# Designing a minibinder against a bacterial CSD domain-containing protein

The target is a bacterial CSD domain-containing protein.

Target sequence: MPTGRVKWFDPKKGYGFIIGEQGQDVFVHYSSIEGEGFRALKDGEVVSYDLVKGEKGDQARNVRRQPPGPQDSTAGSGDAGAGLSSPSS

Starting minibinder: SEIERQQRAADAYRAILQRNRDRMLPNMKVIFDLMVADQKQLNRAVERLRRRFARGEVSSGEARRRAERLLRDLRQLVKNYARLLQMFIERLQ

Here is the predicted structure of the unmutated complex.
């Protein structure tokens, strides 16, 4: 399973880019982020994903946050602060 | 005004990116087109707010709050254009 690092992600617009291990730019849309609740990524976050190649270029599917540690974990569920907040629209 | 400064910055980035659109990776073209659509929506919202304020349809307090939200959105758009331009430049190397 490919891994990469979030280059940038706009949580309000729900899109951004992952930089893959070979330096490729991979498009990510919020609908491709796994998990419950608000689907957003934080700049610099390590993720795993399925790479889809197509006429609209490289896209990520099934994007999952990859810990090298529990930086998004806290006592209790779902209240890790950084980068997971939902913007209102 | 600060909104006008951000609109000019967005226009400048968009013009550079538009001139080079046919040389972008396909996924960059998709994102650029979304940013252009977002800019058009934001510009219309700014004009609508100005008209409603001039007509007395919103209070000065509400107008200020809406203008602050629009300014934040414009600043983010300019940042996103700059990010995309940087990605394009990196691909030229």
């Amino acid at each position: 399973m490919p891994t990469g690092r979030v280059k940038w992600f706009d949580p309000k617009k729900g899109y951004g880019f992952i930089i893959g291990e070979q330096g490729q730019d991979v498009f990510v849309h919020y609908s491709s982020i796994e998990g419950e609740g608000f689907r957003a990524l934080k700049d610099g976050e390590v993720v795993s994903y399925d790479l889809v190649k197509g006429e609209k270029g490289d896209q990520a599917r099934n994007v999952r946050r990859q810990p090298p540690g529990p930086q998004d974990s806290t006592a209790g569920s779902g209240d890790a602060g950084a980068g997971l907040s939902s913007p209102s629209s | 005004s600060e909104i006008e400064r951000q609109q000019r910055a967005a226009d400048a980035y968009r013009a550079i990116l538009q001139r080079n659109r046919d040389r972008m990776l396909p996924n960059m073209k998709v994102i650029f087109d979304l940013m252009v659509a977002d800019q058009k929506q934001l510009n219309r919202a700014v004009e609508r707010l100005r008209r409603r304020f001039a007509r007395g349809e919103v209070s000065s307090g509400e107008a200020r709050r809406r203008a602050e939200r629009l300014l934040r959105d414009l600043r983010q758009l300019v940042k996103n254009y700059a990010r995309l331009l940087q990605m394009f430049i990196e691909r030229l190397q």

Nothing here is measured in a laboratory: every structure and every outcome is a computed prediction.

## 1. P26V/L34Q

What does P26V/L34Q do in the binder's second helix? It comes out far behind the starting design in the prediction. Originally, P26 rests against the target's K56 and G57 loop, and L34 against its Y15. The variant has no reliable pose, so the loss cannot be traced to either mutation.

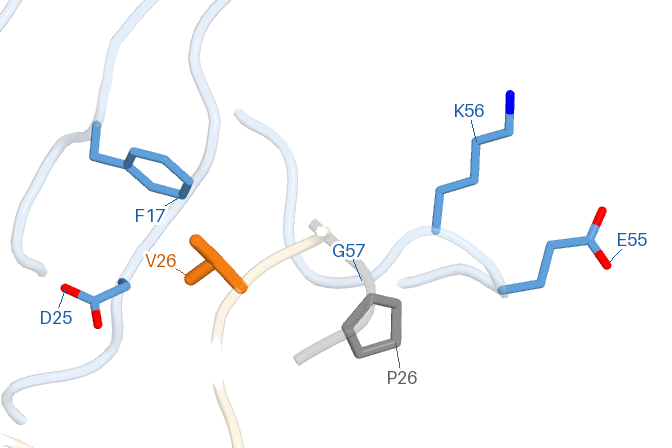
P26V, laid onto the earlier pose near target K56 and G57, with the old side chain gray, the new one orange and target residues blue. In every panel, a dashed line is a polar contact in that particular model; the text follows the consensus of the predictions, so the two can differ.

## 2. L34S/E90H

How about L34S/E90H, in the second and third helices? The pair is predicted to be strongly deleterious. Serine offers the target's Y15 less nonpolar surface than leucine, and histidine lacks the negative charge that pairs E90 with target K7. Either could matter, but the complex is too uncertain to tell.

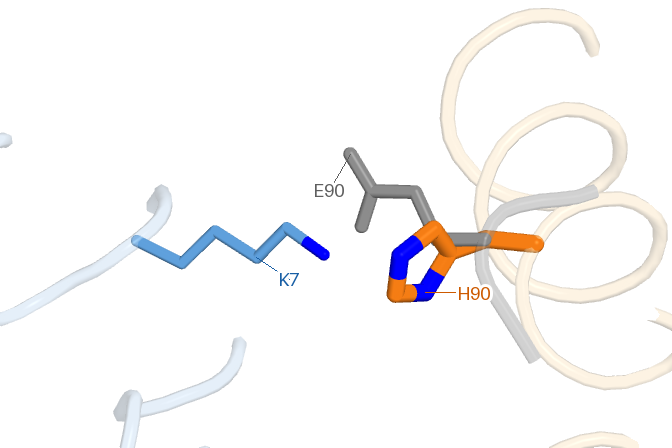
E90H beside target K7.

## 3. P26L/N27W

Can two neighbors grow, as in P26L/N27W? The result is expected to be a much weaker binder. N27 lies against target F17 and F27 and hydrogen-bonds to the backbone of D25, K56 and D58. Tryptophan keeps the aromatic contacts but loses the D25 bond, while L26 touches K56 without reaching G57. The pose shifts and binder L34 leaves target Y15, suggesting that the added bulk fits poorly despite some new contacts elsewhere.

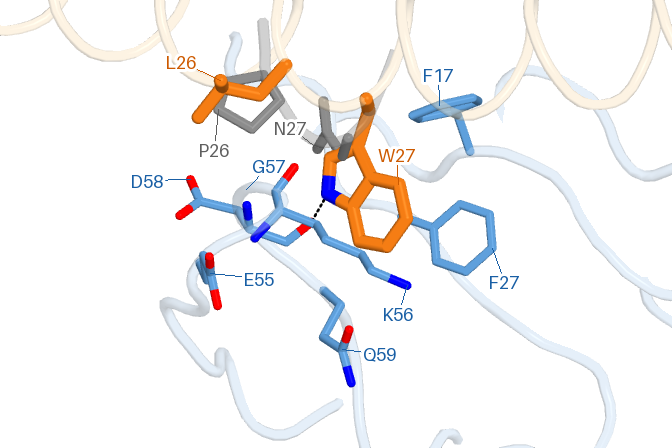
N27W and P26L near target F17, F27, K56, G57 and D58.

## 4. R83Q/E90I

What if the third helix gives up two charges through R83Q/E90I? This falls far behind in the prediction. In the baseline, still the starting design, R83 lies on target W8 and forms a salt bridge with D43, while E90 pairs with K7. Neither replacement can make a salt bridge, a plausible cost, though no dependable pose emerges to check it.

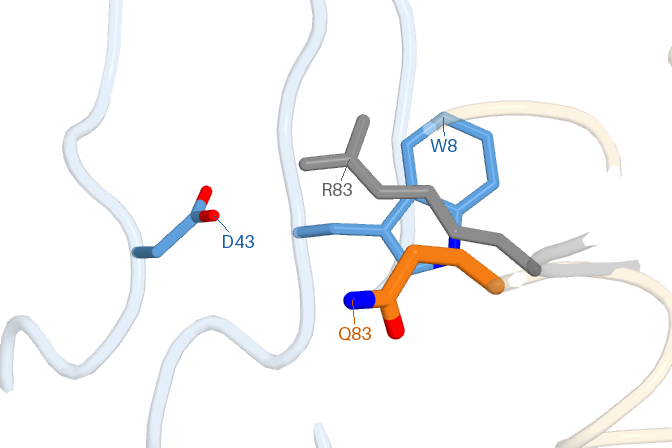
R83Q near target W8 and D43.

## 5. M28Y/Q86R

Where does M28Y/Q86R lead? It is predicted to be beneficial and becomes the baseline. In the second helix, M28 touches only target D25; tyrosine also packs against F17 and hydrogen-bonds to D25. A ring tipped with a hydroxyl seems suited to this meeting of aromatic and acidic residues.

Elsewhere, binder I31 reaches target W8, and binder R91 gains a salt bridge to D25 and a hydrogen bond to the G23 backbone. Position 86 makes no lasting target contact before or after, so tyrosine is the likelier cause, but this step does not isolate it.

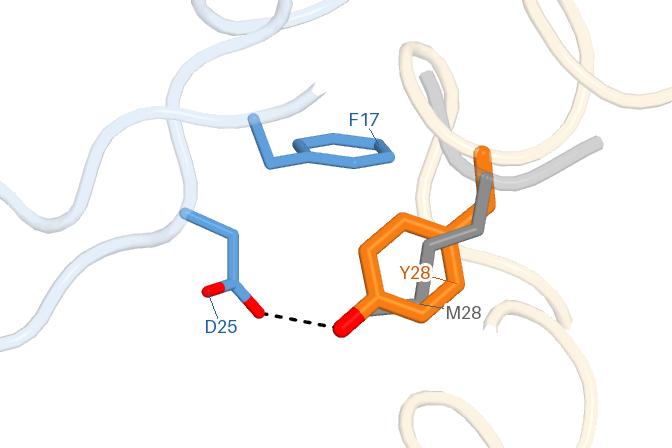
M28Y beside target F17 and D25.

## 6. L34T

What does L34T do by itself? It is predicted to be roughly neutral, and the baseline keeps leucine. L34 packs against target Y15 and F27, whereas the smaller threonine only grazes Y15. Binder I31, M35 and D38 also lose their respective contacts with W8, Y15 and K13. The contacts do not explain why this costs so little, but the result cautions against blaming position 34 alone for steps 1 and 2.

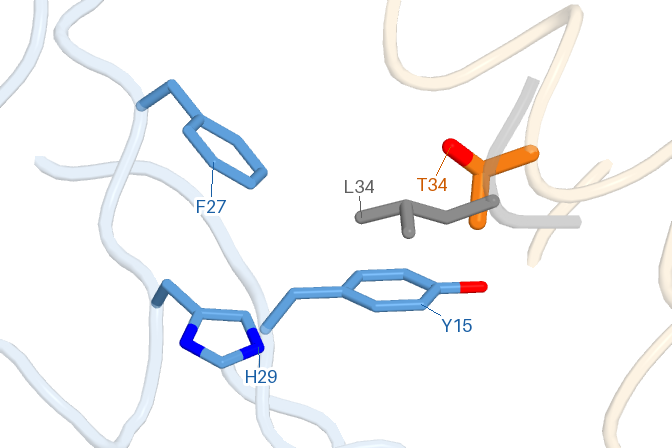
L34T near target Y15, F27 and H29.

## 7. I31M

Does I31M, in the second helix, make a difference? It comes out ahead in the prediction and joins the baseline. Isoleucine already touches the target's W8, Y15, F17 and F27. Methionine keeps these and adds G16, although binder Q76 loses touch with target D10. The longer, unbranched side chain probably settles more closely among the rings.

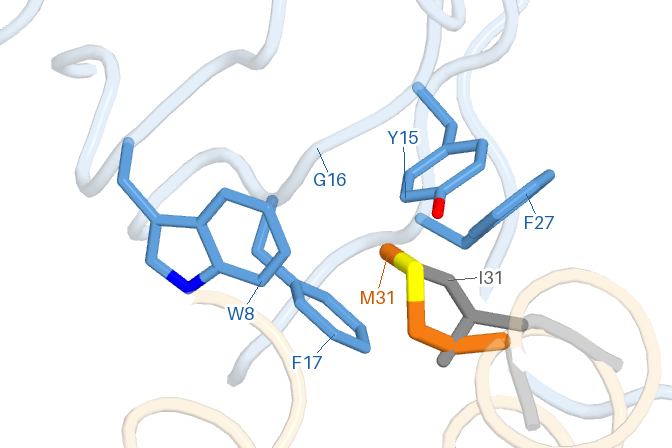
I31M among target W8, Y15, G16, F17 and F27.

## 8. M31E

And M31E at the same position? It is expected to be a far weaker binder, with no trustworthy pose, so methionine stays. Glutamate is also unbranched and of similar length, but it would put a negative charge among the target's aromatic rings. Stripping water from that charge is probably too costly.

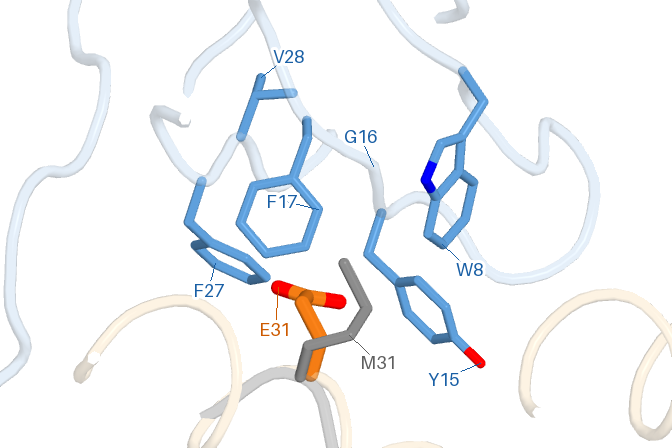
M31E, laid onto the earlier pose among target W8, Y15, G16, F17 and F27.

## 9. F32S/R75E

What follows from F32S/R75E, which removes a ring in the second helix and reverses a charge in the third? The prediction is about level with the baseline, and neither mutation is kept. These positions have no steady contact with the target in either form, which probably explains the tolerance.

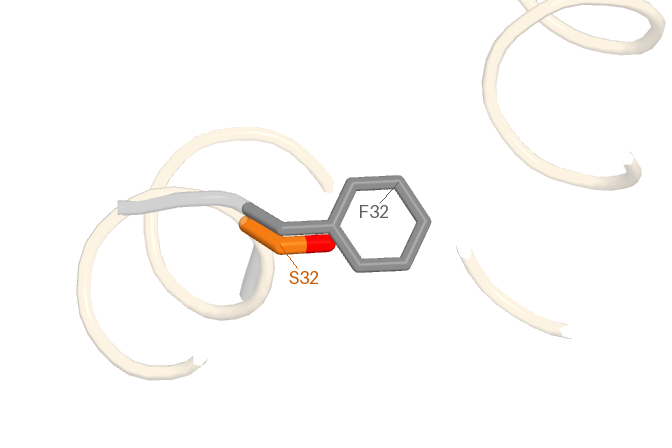
F32S, with no target residue close enough to draw.

## 10. P26Q/M87L

How does P26Q/M87L fare? It lands far behind in the prediction. Binder P26 meets the target's K56 and G57, while M87, in the third helix, spans K7, W8, F17 and D25. Glutamine changes the shape at the loop, and branched leucine may lack methionine's reach. Without a credible pose, both explanations remain guesses.

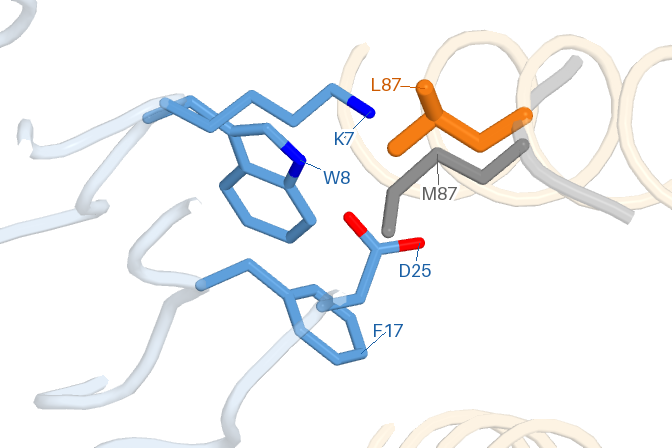
M87L near target K7, W8, F17 and D25.

## 11. N80V/M87I

What happens with N80V/M87I, both in the third helix? The combination is predicted to be strongly deleterious. Valine touches target D10 and K13 but cannot make asparagine's hydrogen bond to D10, which binder Q76 now bonds to instead. Isoleucine merely brushes W8, giving up methionine's packing on K7, F17 and D25. Both losses may contribute.

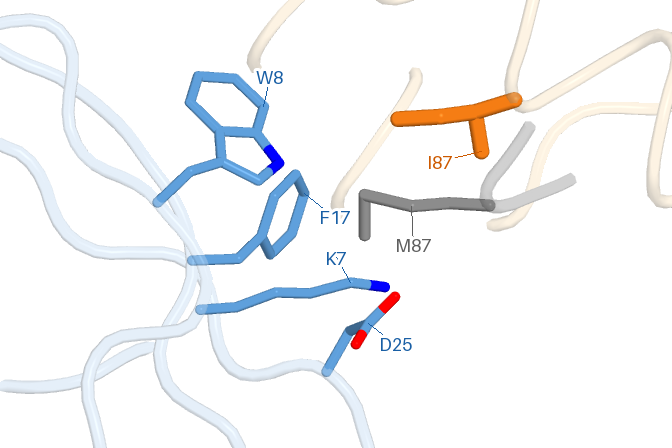
M87I near target K7, W8, F17 and D25.

## 12. N27R/M87Q

Would N27R/M87Q change things? The variant is expected to be a much weaker binder. Arginine holds on to target D25 but loses asparagine's packing on F17 and G57 and the bonds to the K56 and D58 backbone. Q87 still touches K7 and F17 and forms hydrogen bonds to W8 and D25. These new bonds apparently cannot offset the lost loop contacts, the loss of a nonpolar side chain, or both.

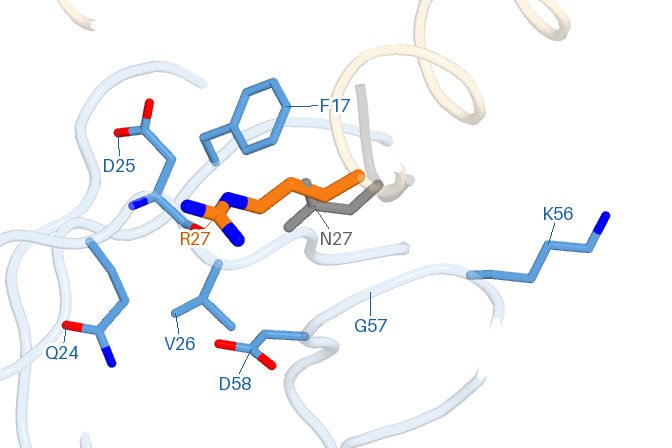
N27R near target F17, D25, K56, G57 and D58.

## 13. N27Y/L34I

What about N27Y/L34I in the second helix? It trails far behind in the prediction. Y27 packs broadly against target F17, D25 and the K56 to D58 stretch, but loses the hydrogen bond to the D58 backbone. I34 keeps Y15 and loses F27, while binder P26 and V30 slip off G57 and F27, respectively. Since position 34 tolerates threonine, the bulky tyrosine is the stronger suspect, though it is not tested alone.

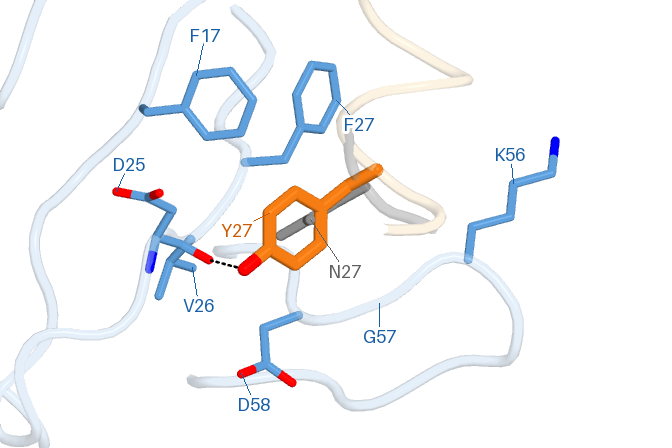
N27Y near target F17, D25, K56, G57 and D58.

## 14. R83H/L84A

How does the third helix respond to R83H/L84A? The pair is predicted to be highly deleterious, and its pose is unresolved. In the baseline, R83 lies against target W8, and L84 only skims F17. Histidine may cover the tryptophan less well, or alanine may weaken the binder's own packing; this step cannot separate the two.

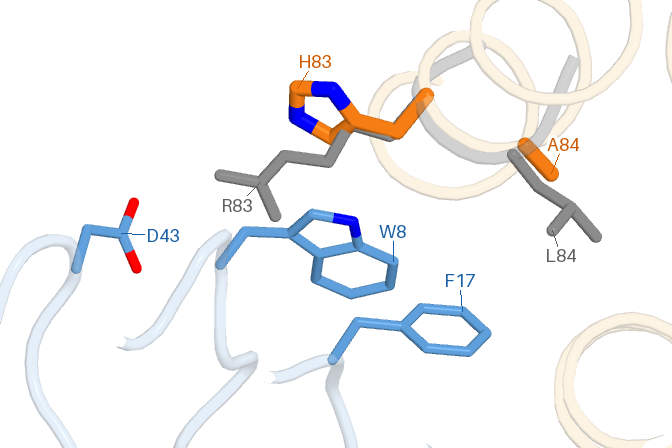
R83H and L84A, laid onto the earlier pose near target W8, F17 and D43.

## 15. K29R

Does K29R, in the second helix, matter? It is predicted to be essentially neutral and is not carried forward. The positive charge is preserved, and neither side chain steadily engages the target, even though the binder's neighboring Y28 and V30 do.

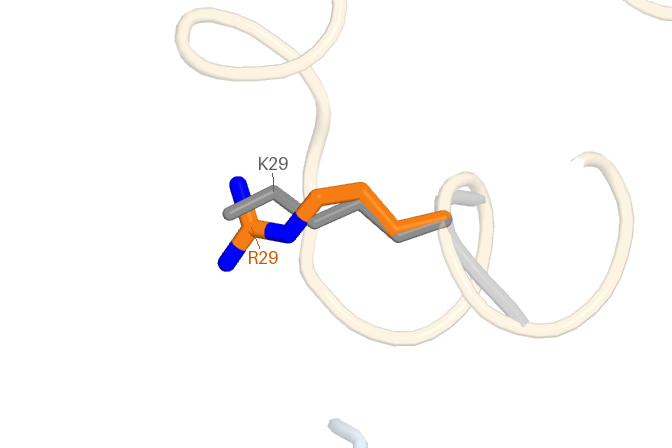
K29R, with no target residue close enough to draw.

## 16. M35L/V58I

What comes of M35L/V58I? It is expected to be a stronger binder and becomes the baseline. In the second helix, L35 packs on target Y15 just as methionine does. Binder position 58 sits in a loop and makes no steady target contact either way. Binder N80 gains packing against target W8, perhaps through a subtle settling of the helices, but the contacts do not reveal which mutation helps.

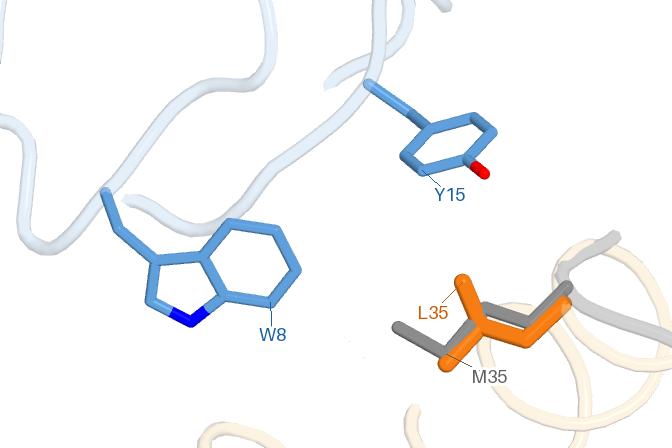
M35L near target W8 and Y15.

## 17. Y28V/V30D

What is the effect of Y28V/V30D in the second helix? It comes out far behind in the prediction. V28 hardly reaches target F17 and loses tyrosine's packing and hydrogen bond with D25. Where V30 packs on F27 and K56, aspartate only grazes K56 and forms no salt bridge despite the opposite charge. Binder N27 also loses target G57, and D38 its hydrogen bond to Y15. Thinner packing at both mutated positions probably contributes.

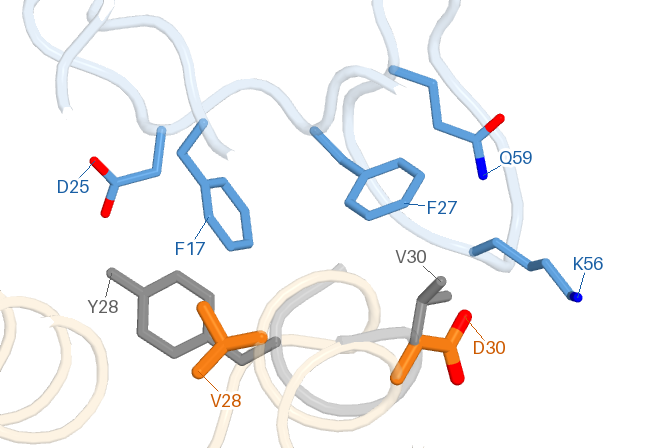
V30D and Y28V near target F17, D25, F27 and K56.

## The final design and what the target wants

The best design is the baseline from step 16. It carries M28Y/I31M/M35L/V58I/Q86R and comes out far ahead of the start in the prediction, with a confidently modelled interface.

Final sequence: SEIERQQRAADAYRAILQRNRDRMLPNYKVMFDLLVADQKQLNRAVERLRRRFARGEISSGEARRRAERLLRDLRQLVKNYARLLRMFIERLQ

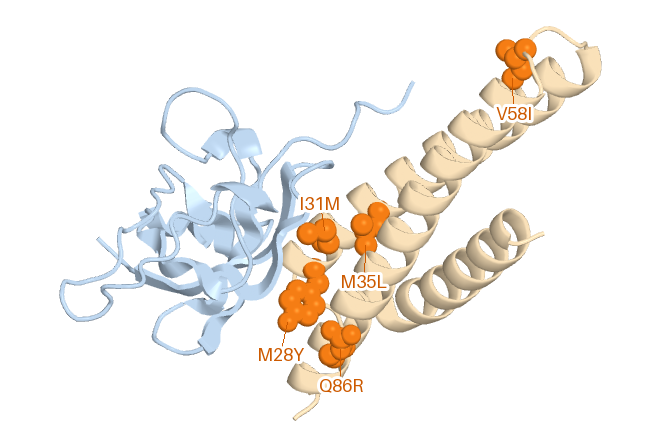
The whole final complex, with the target pale blue, the binder pale orange and side chains that differ from the start as orange spheres.

The predictions favor nonpolar cover for the target's aromatic patch of W8, Y15, F17 and F27. Methionine at binder position 31 is the best-supported choice, as it improves on isoleucine unaided. V30, L34, L35 and M87 extend that cover, with some latitude at 34. Tyrosine suits position 28, where it can meet both F17 and D25.

Around the patch, the favored design keeps compact P26 and N27 against the target's K56 to D58 stretch, with asparagine bonding to the backbone. Binder N80 hydrogen-bonds to target D10, and R83 rests on W8. Salt bridges link binder D38, D73, R83, E90 and R91 to target K13, K12, D43, K7 and D25, respectively, though none is tested alone.

The clearest thing to avoid is a negative charge at 31. The predictions also disfavor variants with bulky residues at 27, with valine at 28 alongside aspartate at 30, or with replacements for P26, N80, R83, M87 or E90, though all that evidence comes from paired mutations. Positions 29, 32 and 75 make little predicted difference with the substitutions tried.